# Side-chain swaps in a minibinder against a bAvd-like protein

The target is a bacterial bAvd-like domain-containing protein.

Target sequence: MRPDDQEDLPIFTAWMQFLEWLLPATEKFPKRVRFTFADRINNLALDIAEDLVEARYTRDKAAILRRVNLRLEKLRVLLRLCHRLQYLPHAGYEHAAKSINGVGRMLGGWIREQEQRPRP

Starting binder: DLRDEIRRAKIEATIAIIHGKLDEIEAIVEEIRANSGELERLKEQAYRVYTEVGILLNKLLDLLERYDPEEDRETSEVADRIARVLQLVRAQ

The predicted pose of the binder on its target:
Amino acid sequence: MRPDDQEDLPIFTAWMQFLEWLLPATEKFPKRVRFTFADRINNLALDIAEDLVEARYTRDKAAILRRVNLRLEKLRVLLRLCHRLQYLPHAGYEHAAKSINGVGRMLGGWIREQEQRPRP
Amino acid sequence: DLRDEIRRAKIEATIAIIHGKLDEIEAIVEEIRANSGELERLKEQAYRVYTEVGILLNKLLDLLERYDPEEDRETSEVADRIARVLQLVRAQ
Repeated sequence: MRPDDQEDLPIFTAWMQFLEWLLPATEKFPKRVRFTFADRINNLALDIAEDLVEARYTRDKAAILRRVNLRLEKLRVLLRLCHRLQYLPHAGYEHAAKSINGVGRMLGGWIREQEQRPRP
Repeated sequence: DLRDEIRRAKIEATIAIIHGKLDEIEAIVEEIRANSGELERLKEQAYRVYTEVGILLNKLLDLLERYDPEEDRETSEVADRIARVLQLVRAQ
């Protein structure tokens, strides 16, 4: 079943492209942080992908989209920390911040559209 | 409401525990500075506490159920301190 609006396709495409970069990037982190920072980052990013799939097939998706937005904020915290700890080089952190901000802007528009829908 | 009060209390308690663990790491760093003959052992001890900090940060992130500017600020400040303290360990 296709969703009523088409805003999810650009968001999901952008996120999957980011995942293709992110998962190899976290594999380069030291083994010491594998089960804390790297694993958490990967799980948040995969949870976002799952949320975006769920939102695609959910008519009243506002709660799902707000959950994605929260997970993006958690990712920002962890990625900034990993950059400061030098697990993630500056160019990688810039790429991640730009990708997350781009997705966040699209997500913000989608959330505003959902909140403006008439009551069922 | 009561549920939200309990959640906020858990956030405060988790942050306090993280700060306590970071205080432990800073104390280990001072011990390293005073006794360089124990460097490898003390660094390993600091890194064990560091693993606990990572677990606690993940628990803190799990307690964030909705966007709240104050909770975001507190989390960012804790993350900033985590970075500073771990850099002290690495510099040893």

Every structure and every change in binding described here is a computed prediction, with no measurement behind it.

## Mutant 1

What follows from swapping L to D at binder position 61?

Prediction: A large loss of binding, so the starting design remains the parent. The leucine rests against target K74 and L78, while the mutant cannot be placed reliably. A charged carboxylate probably suits this greasy patch poorly.

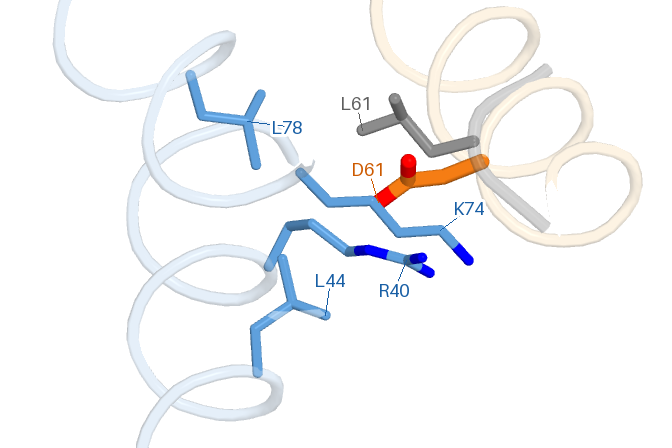
L to D at position 61, overlaid on the parent's pose, with the old side chain gray, the new one orange and target R40, L44, K74 and L78 blue. Dashes in these pictures mark polar contacts in a single prediction; the text goes by what most predictions agree on, which may be fewer bonds.

## Mutant 2

How does A to R at position 83 fare?

Prediction: It is predicted to diminish binding sharply and is dropped. The alanine sits against target R84, and with arginine no dependable complex emerges. The site may have little room for a long, positive side chain.

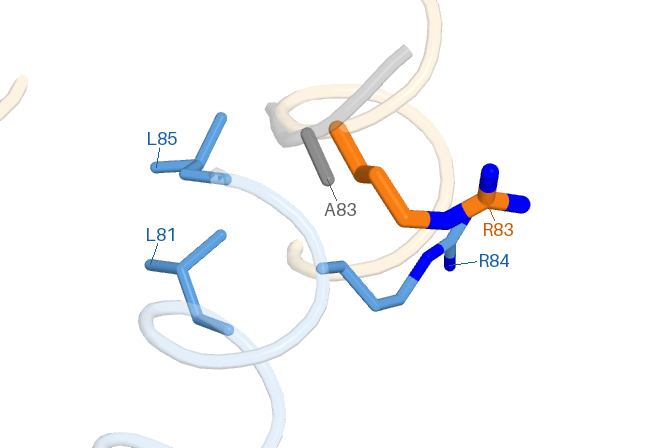
A to R at position 83, overlaid on the parent's pose, with target L81, R84 and L85.

## Mutant 3

What about A to D at position 83 with R to Q at position 90?

Prediction: A large loss, and the parent stays. In the parent, A83 touches target R84, while R90 leans on target L85 and hydrogen-bonds to its backbone and to target Q86. The mutant's placement is uncertain, and neither swap can be singled out.

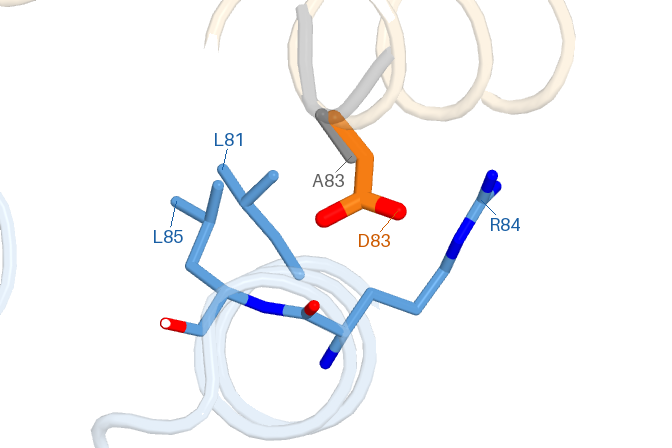
A to D at position 83, overlaid on the parent's pose, beside target L81, R84 and L85.

## Mutant 4

What does D to L at position 72 do?

Prediction: It is predicted to boost binding greatly, and this mutant becomes the parent. The aspartate lies near the similarly negative target E73. Leucine packs against that residue, and binder Y67 joins it. Trading charge repulsion for packing is the likely benefit.

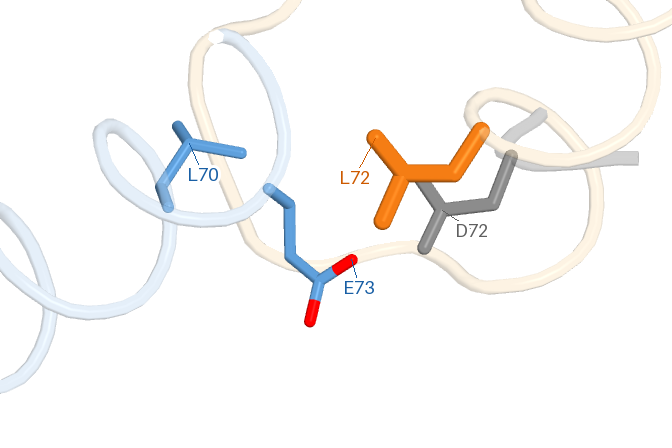
D to L at position 72, with target L70 and E73.

## Mutant 5

Does V to I at position 29 matter?

Prediction: Modelled binding is essentially unchanged, so valine stays. Neither side chain at this first-helix position keeps contact with the target.

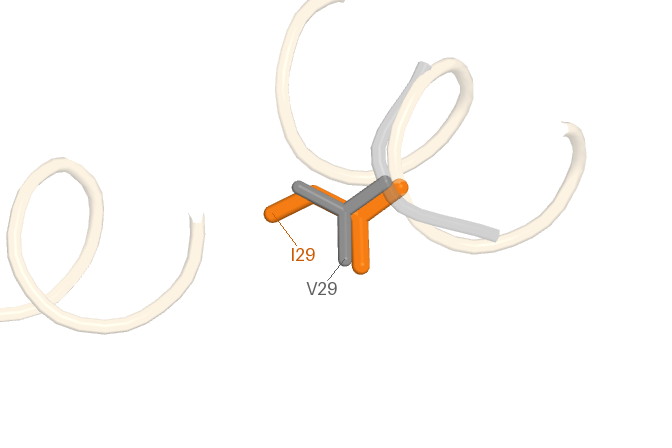
V to I at position 29, with no target residue near enough to draw.

## Mutant 6

What comes of R to E at position 84?

Prediction: Little changes, and the parent is kept. The binder's arginine lies near the target's own R84. Glutamate removes that pairing of like charges but finds no lasting partner.

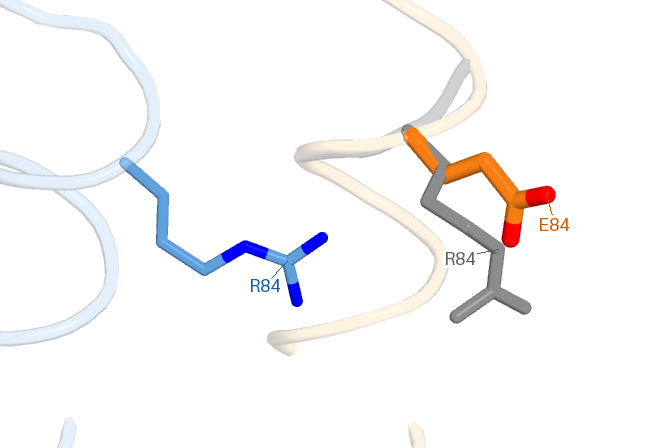
R to E at position 84, with target R84.

## Mutant 7

How does Y to D at position 47 affect binding?

Prediction: A loss, so tyrosine stays. Packing against target R32 gives way to a salt bridge with it. Binder L86 gains contact with target F37, but binder Y50 loses it, and binder D80 and R90 also shed contacts. The ring's broad surface apparently serves better than a matching charge.

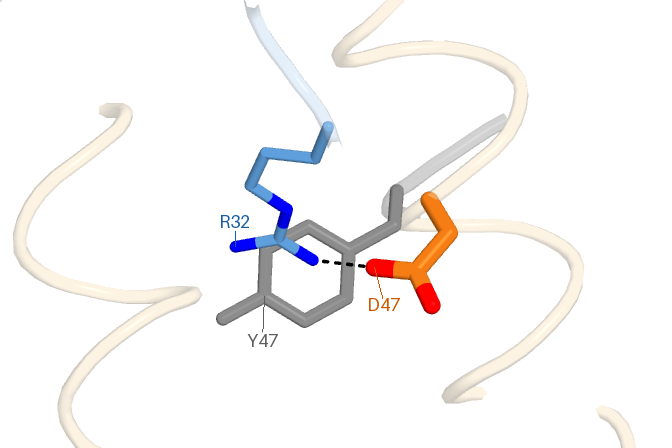
Y to D at position 47, with target R32.

## Mutant 8

What is the effect of A to I at position 79?

Prediction: The swap is predicted to diminish binding and is not kept. Alanine grazes target V77 and L81. Isoleucine packs against that leucine, while binder L61 loses touch with target R40. These contacts do not clearly explain the loss.

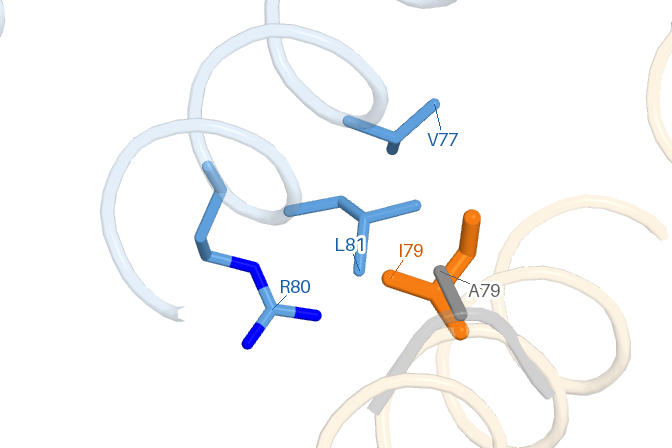
A to I at position 79, with target V77, R80 and L81.

## Mutant 9

Where does N to Y at position 58 lead?

Prediction: To a large predicted loss, leaving the parent in place. Asparagine hydrogen-bonds to the backbone of target T36 and rests on target R40. Tyrosine keeps both and adds contacts with target T36 and F37, but binder Y47, Y50 and L61 lose packing on target R32, F37 and R40, respectively. The bulky ring may displace the rest of the second helix.

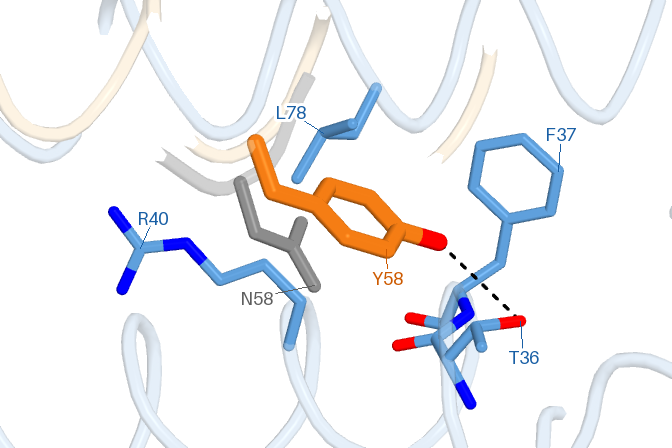
N to Y at position 58, with target T36, F37 and R40.

## Mutant 10

What happens with D to L at position 62?

Prediction: Computed binding holds about level, and the swap is set aside. A salt bridge to target R40 becomes a glancing touch, and binder L61 also leaves that arginine. The bridge appears dispensable.

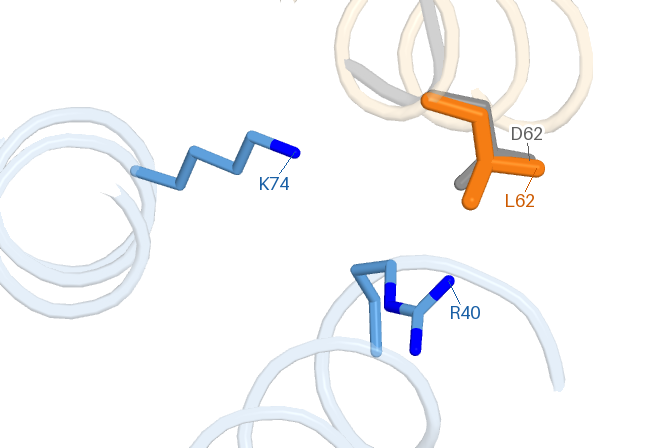
D to L at position 62, with target R40 and K74.

## Mutant 11

How do R to D at position 84 and L to M at position 86 perform together?

Prediction: A large gain, and both enter the parent. Binder D84 forms a salt bridge with target R84, replacing a meeting of like charges, and binder D80 and Q87 add hydrogen bonds to that arginine, though D80 stops packing on it. Binder M86 only brushes target L85, where leucine packed, but binder Y50 now reaches it. Relieving repulsion may contribute, yet glutamate alone at position 84 changes little, so the credit belongs to the pair.

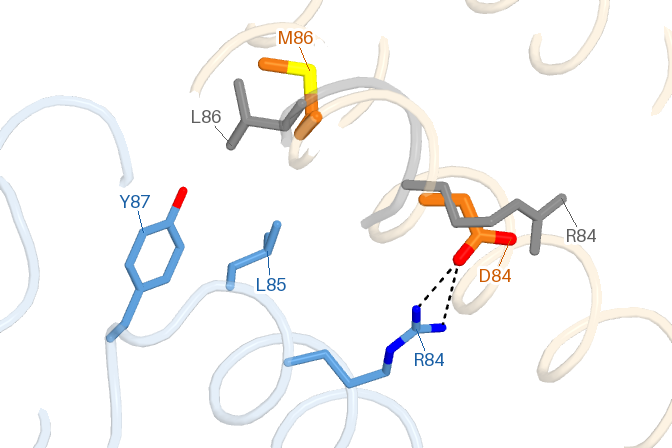
R to D at position 84 and L to M at position 86, with target R84, L85 and Y87.

## Mutant 12

What does R to M at position 90 bring?

Prediction: It is predicted to boost binding and is carried forward. Arginine hydrogen-bonds to the backbone of target L85. Methionine instead lies against target L85 and Q86, and binder M86 settles onto the same leucine. This patch seems to favor a flexible, nonpolar cover.

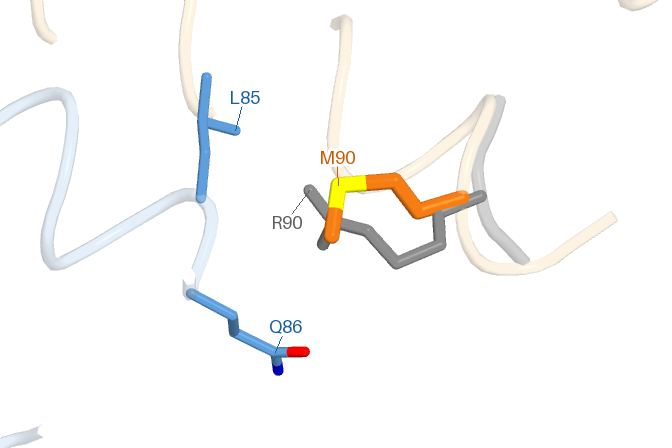
R to M at position 90, with target L85 and Q86.

## Mutant 13

How does A to R at position 83 fare in this parent?

Prediction: A loss, so alanine is retained. Arginine still packs on target R84, but brings positive charge near target R80 and R84. Binder D80 loses its salt bridge and hydrogen bond to the latter, and binder N58 loses a hydrogen bond to target R40. Crowding and repulsion are plausible causes.

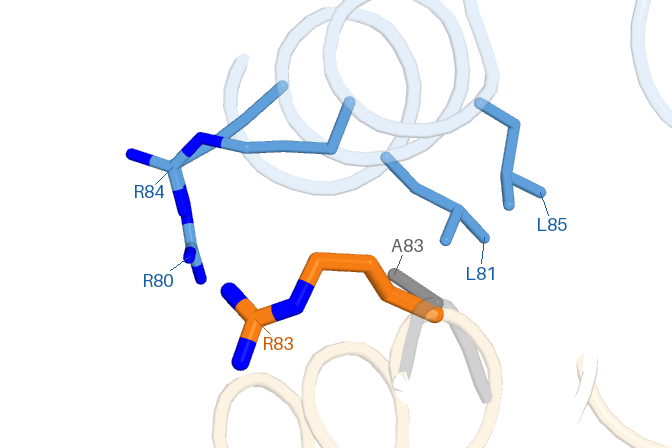
A to R at position 83, with target R80, L81, R84 and L85.

## Mutant 14

What results from L to D at position 61 plus D to Q at position 80?

Prediction: The pair is predicted to diminish binding greatly and is discarded. The parent's L61 packs on target K74 and L78, and its D80 forms salt bridges with target R80 and R84. The mutant has no reliable placement. Since the swap at position 61 does this alone, the cost at position 80 is unknown.

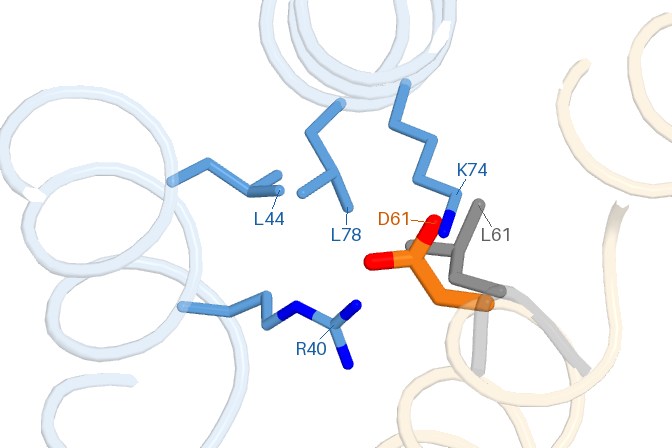
L to D at position 61, overlaid on the parent's pose, with target R40, L44, K74 and L78.

## Mutant 15

What about E to W at position 44 with D to Q at position 84?

Prediction: No appreciable change, and the parent stands. Glutamate skims target R32, whereas tryptophan holds no contact. Glutamine gives up the salt bridge to target R84, and binder D80 and Q87 lose hydrogen bonds there. This suggests that the bridge alone does not explain mutant 11.

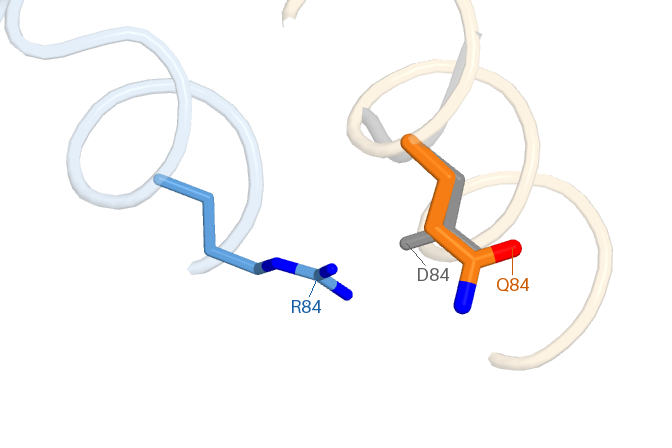
D to Q at position 84, with target R84.

## Mutant 16

Does D to Y at position 62 make a difference?

Prediction: Expected binding is much the same, so aspartate remains. Tyrosine only grazes target R40, which loses its salt bridge and a backbone hydrogen bond with binder N58. As with leucine, the position seems tolerant.

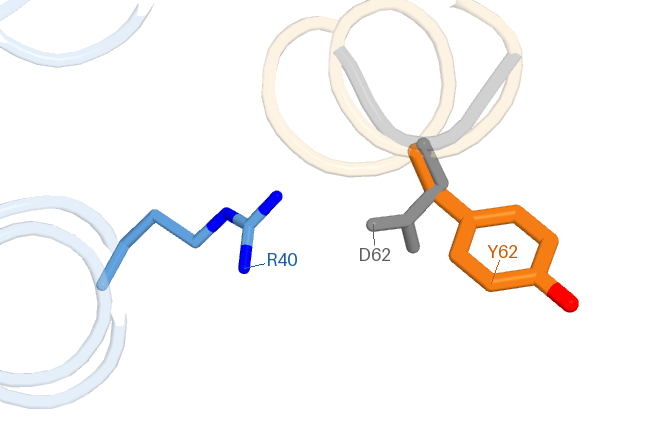
D to Y at position 62, with target R40.

## Mutant 17

What follows from L to N at position 61 with Q to D at position 87?

Prediction: A large loss, and neither swap is kept. Asparagine holds on to target K74 and hydrogen-bonds to target R40, but leaves target L78. Aspartate replaces glutamine's hydrogen bonds to target R84 with a salt bridge. Binder L64 and A79 gain packing, while binder Y50 comes off target R32, V33 and L85. Losing the nonpolar leucine is a likely cause, given mutant 1, but the two swaps are not separated.

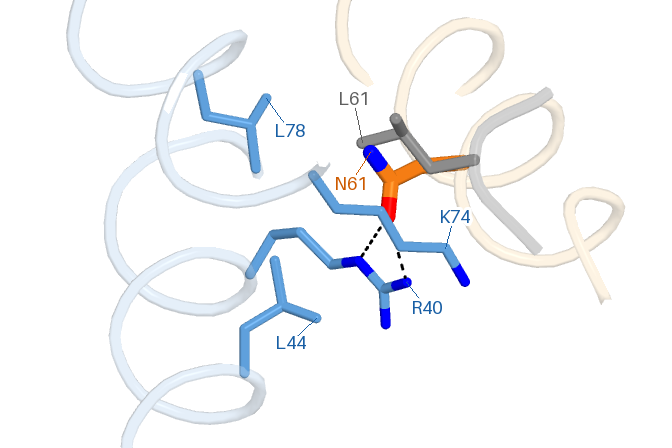
L to N at position 61, with target R40, L44, K74 and L78.

## Mutant 18

How does R to Y at position 66 compare with the parent?

Prediction: The two are about even, and the parent stays. Either side chain at this loop position makes only marginal contact with target L70.

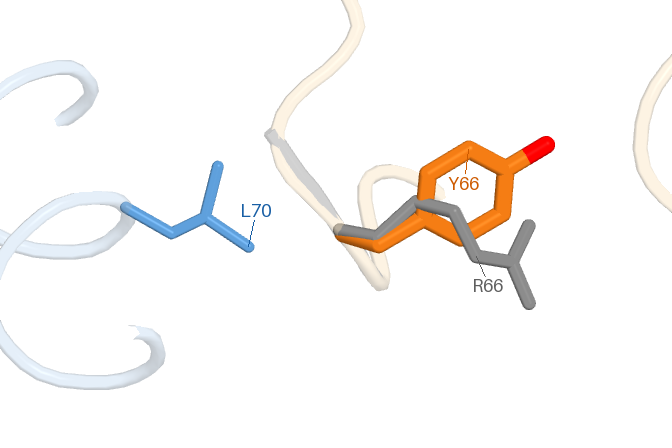
R to Y at position 66, with target L70.

## What this target wants from a binder

The best design is mutant 12, a large predicted gain over the start with a confidently modelled interface. It carries D to L at position 72, R to D at position 84, L to M at position 86 and R to M at position 90.

Final binder: DLRDEIRRAKIEATIAIIHGKLDEIEAIVEEIRANSGELERLKEQAYRVYTEVGILLNKLLDLLERYDPEELRETSEVADRIADVMQLVMAQ

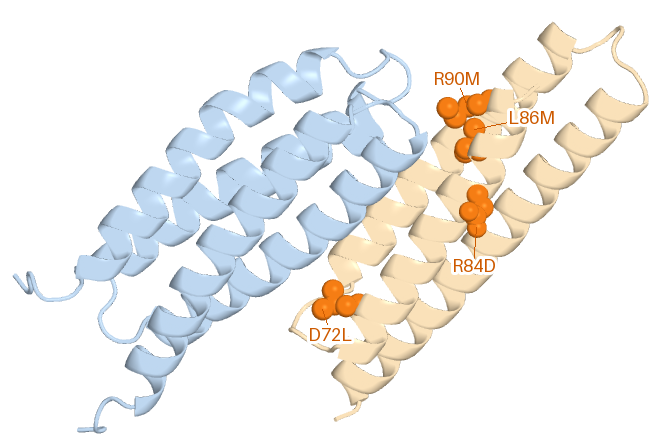
The whole final complex, with the target pale blue, the binder pale orange and side chains that differ from the start as orange spheres.

The binder's second and third helices carry most of the interface. On the second, the predictions favor leucine at position 61 against target K74 and L78, tyrosine at 47 against target R32, and compact asparagine at 58. Binder Y50 packs broadly, though it is never swapped.

On the third, they favor nonpolar side chains at position 72, beside target E73, and at 90, over target L85 and Q86, with small alanines at 79 and 83. Aspartate at 84 and methionine at 86 are favored as a pair, although glutamine at 84 appears acceptable. Binder D80 complements target R80 and R84 but is not tested alone.

The predictions argue against polar residues at position 61, added bulk at 58, 79 or 83, and charges at 72 or 83 that match their target neighbors. Positions 29, 62 and 66 tolerate the swaps tried. A new salt bridge or extra packing does not ensure a predicted gain, especially when other contacts are lost.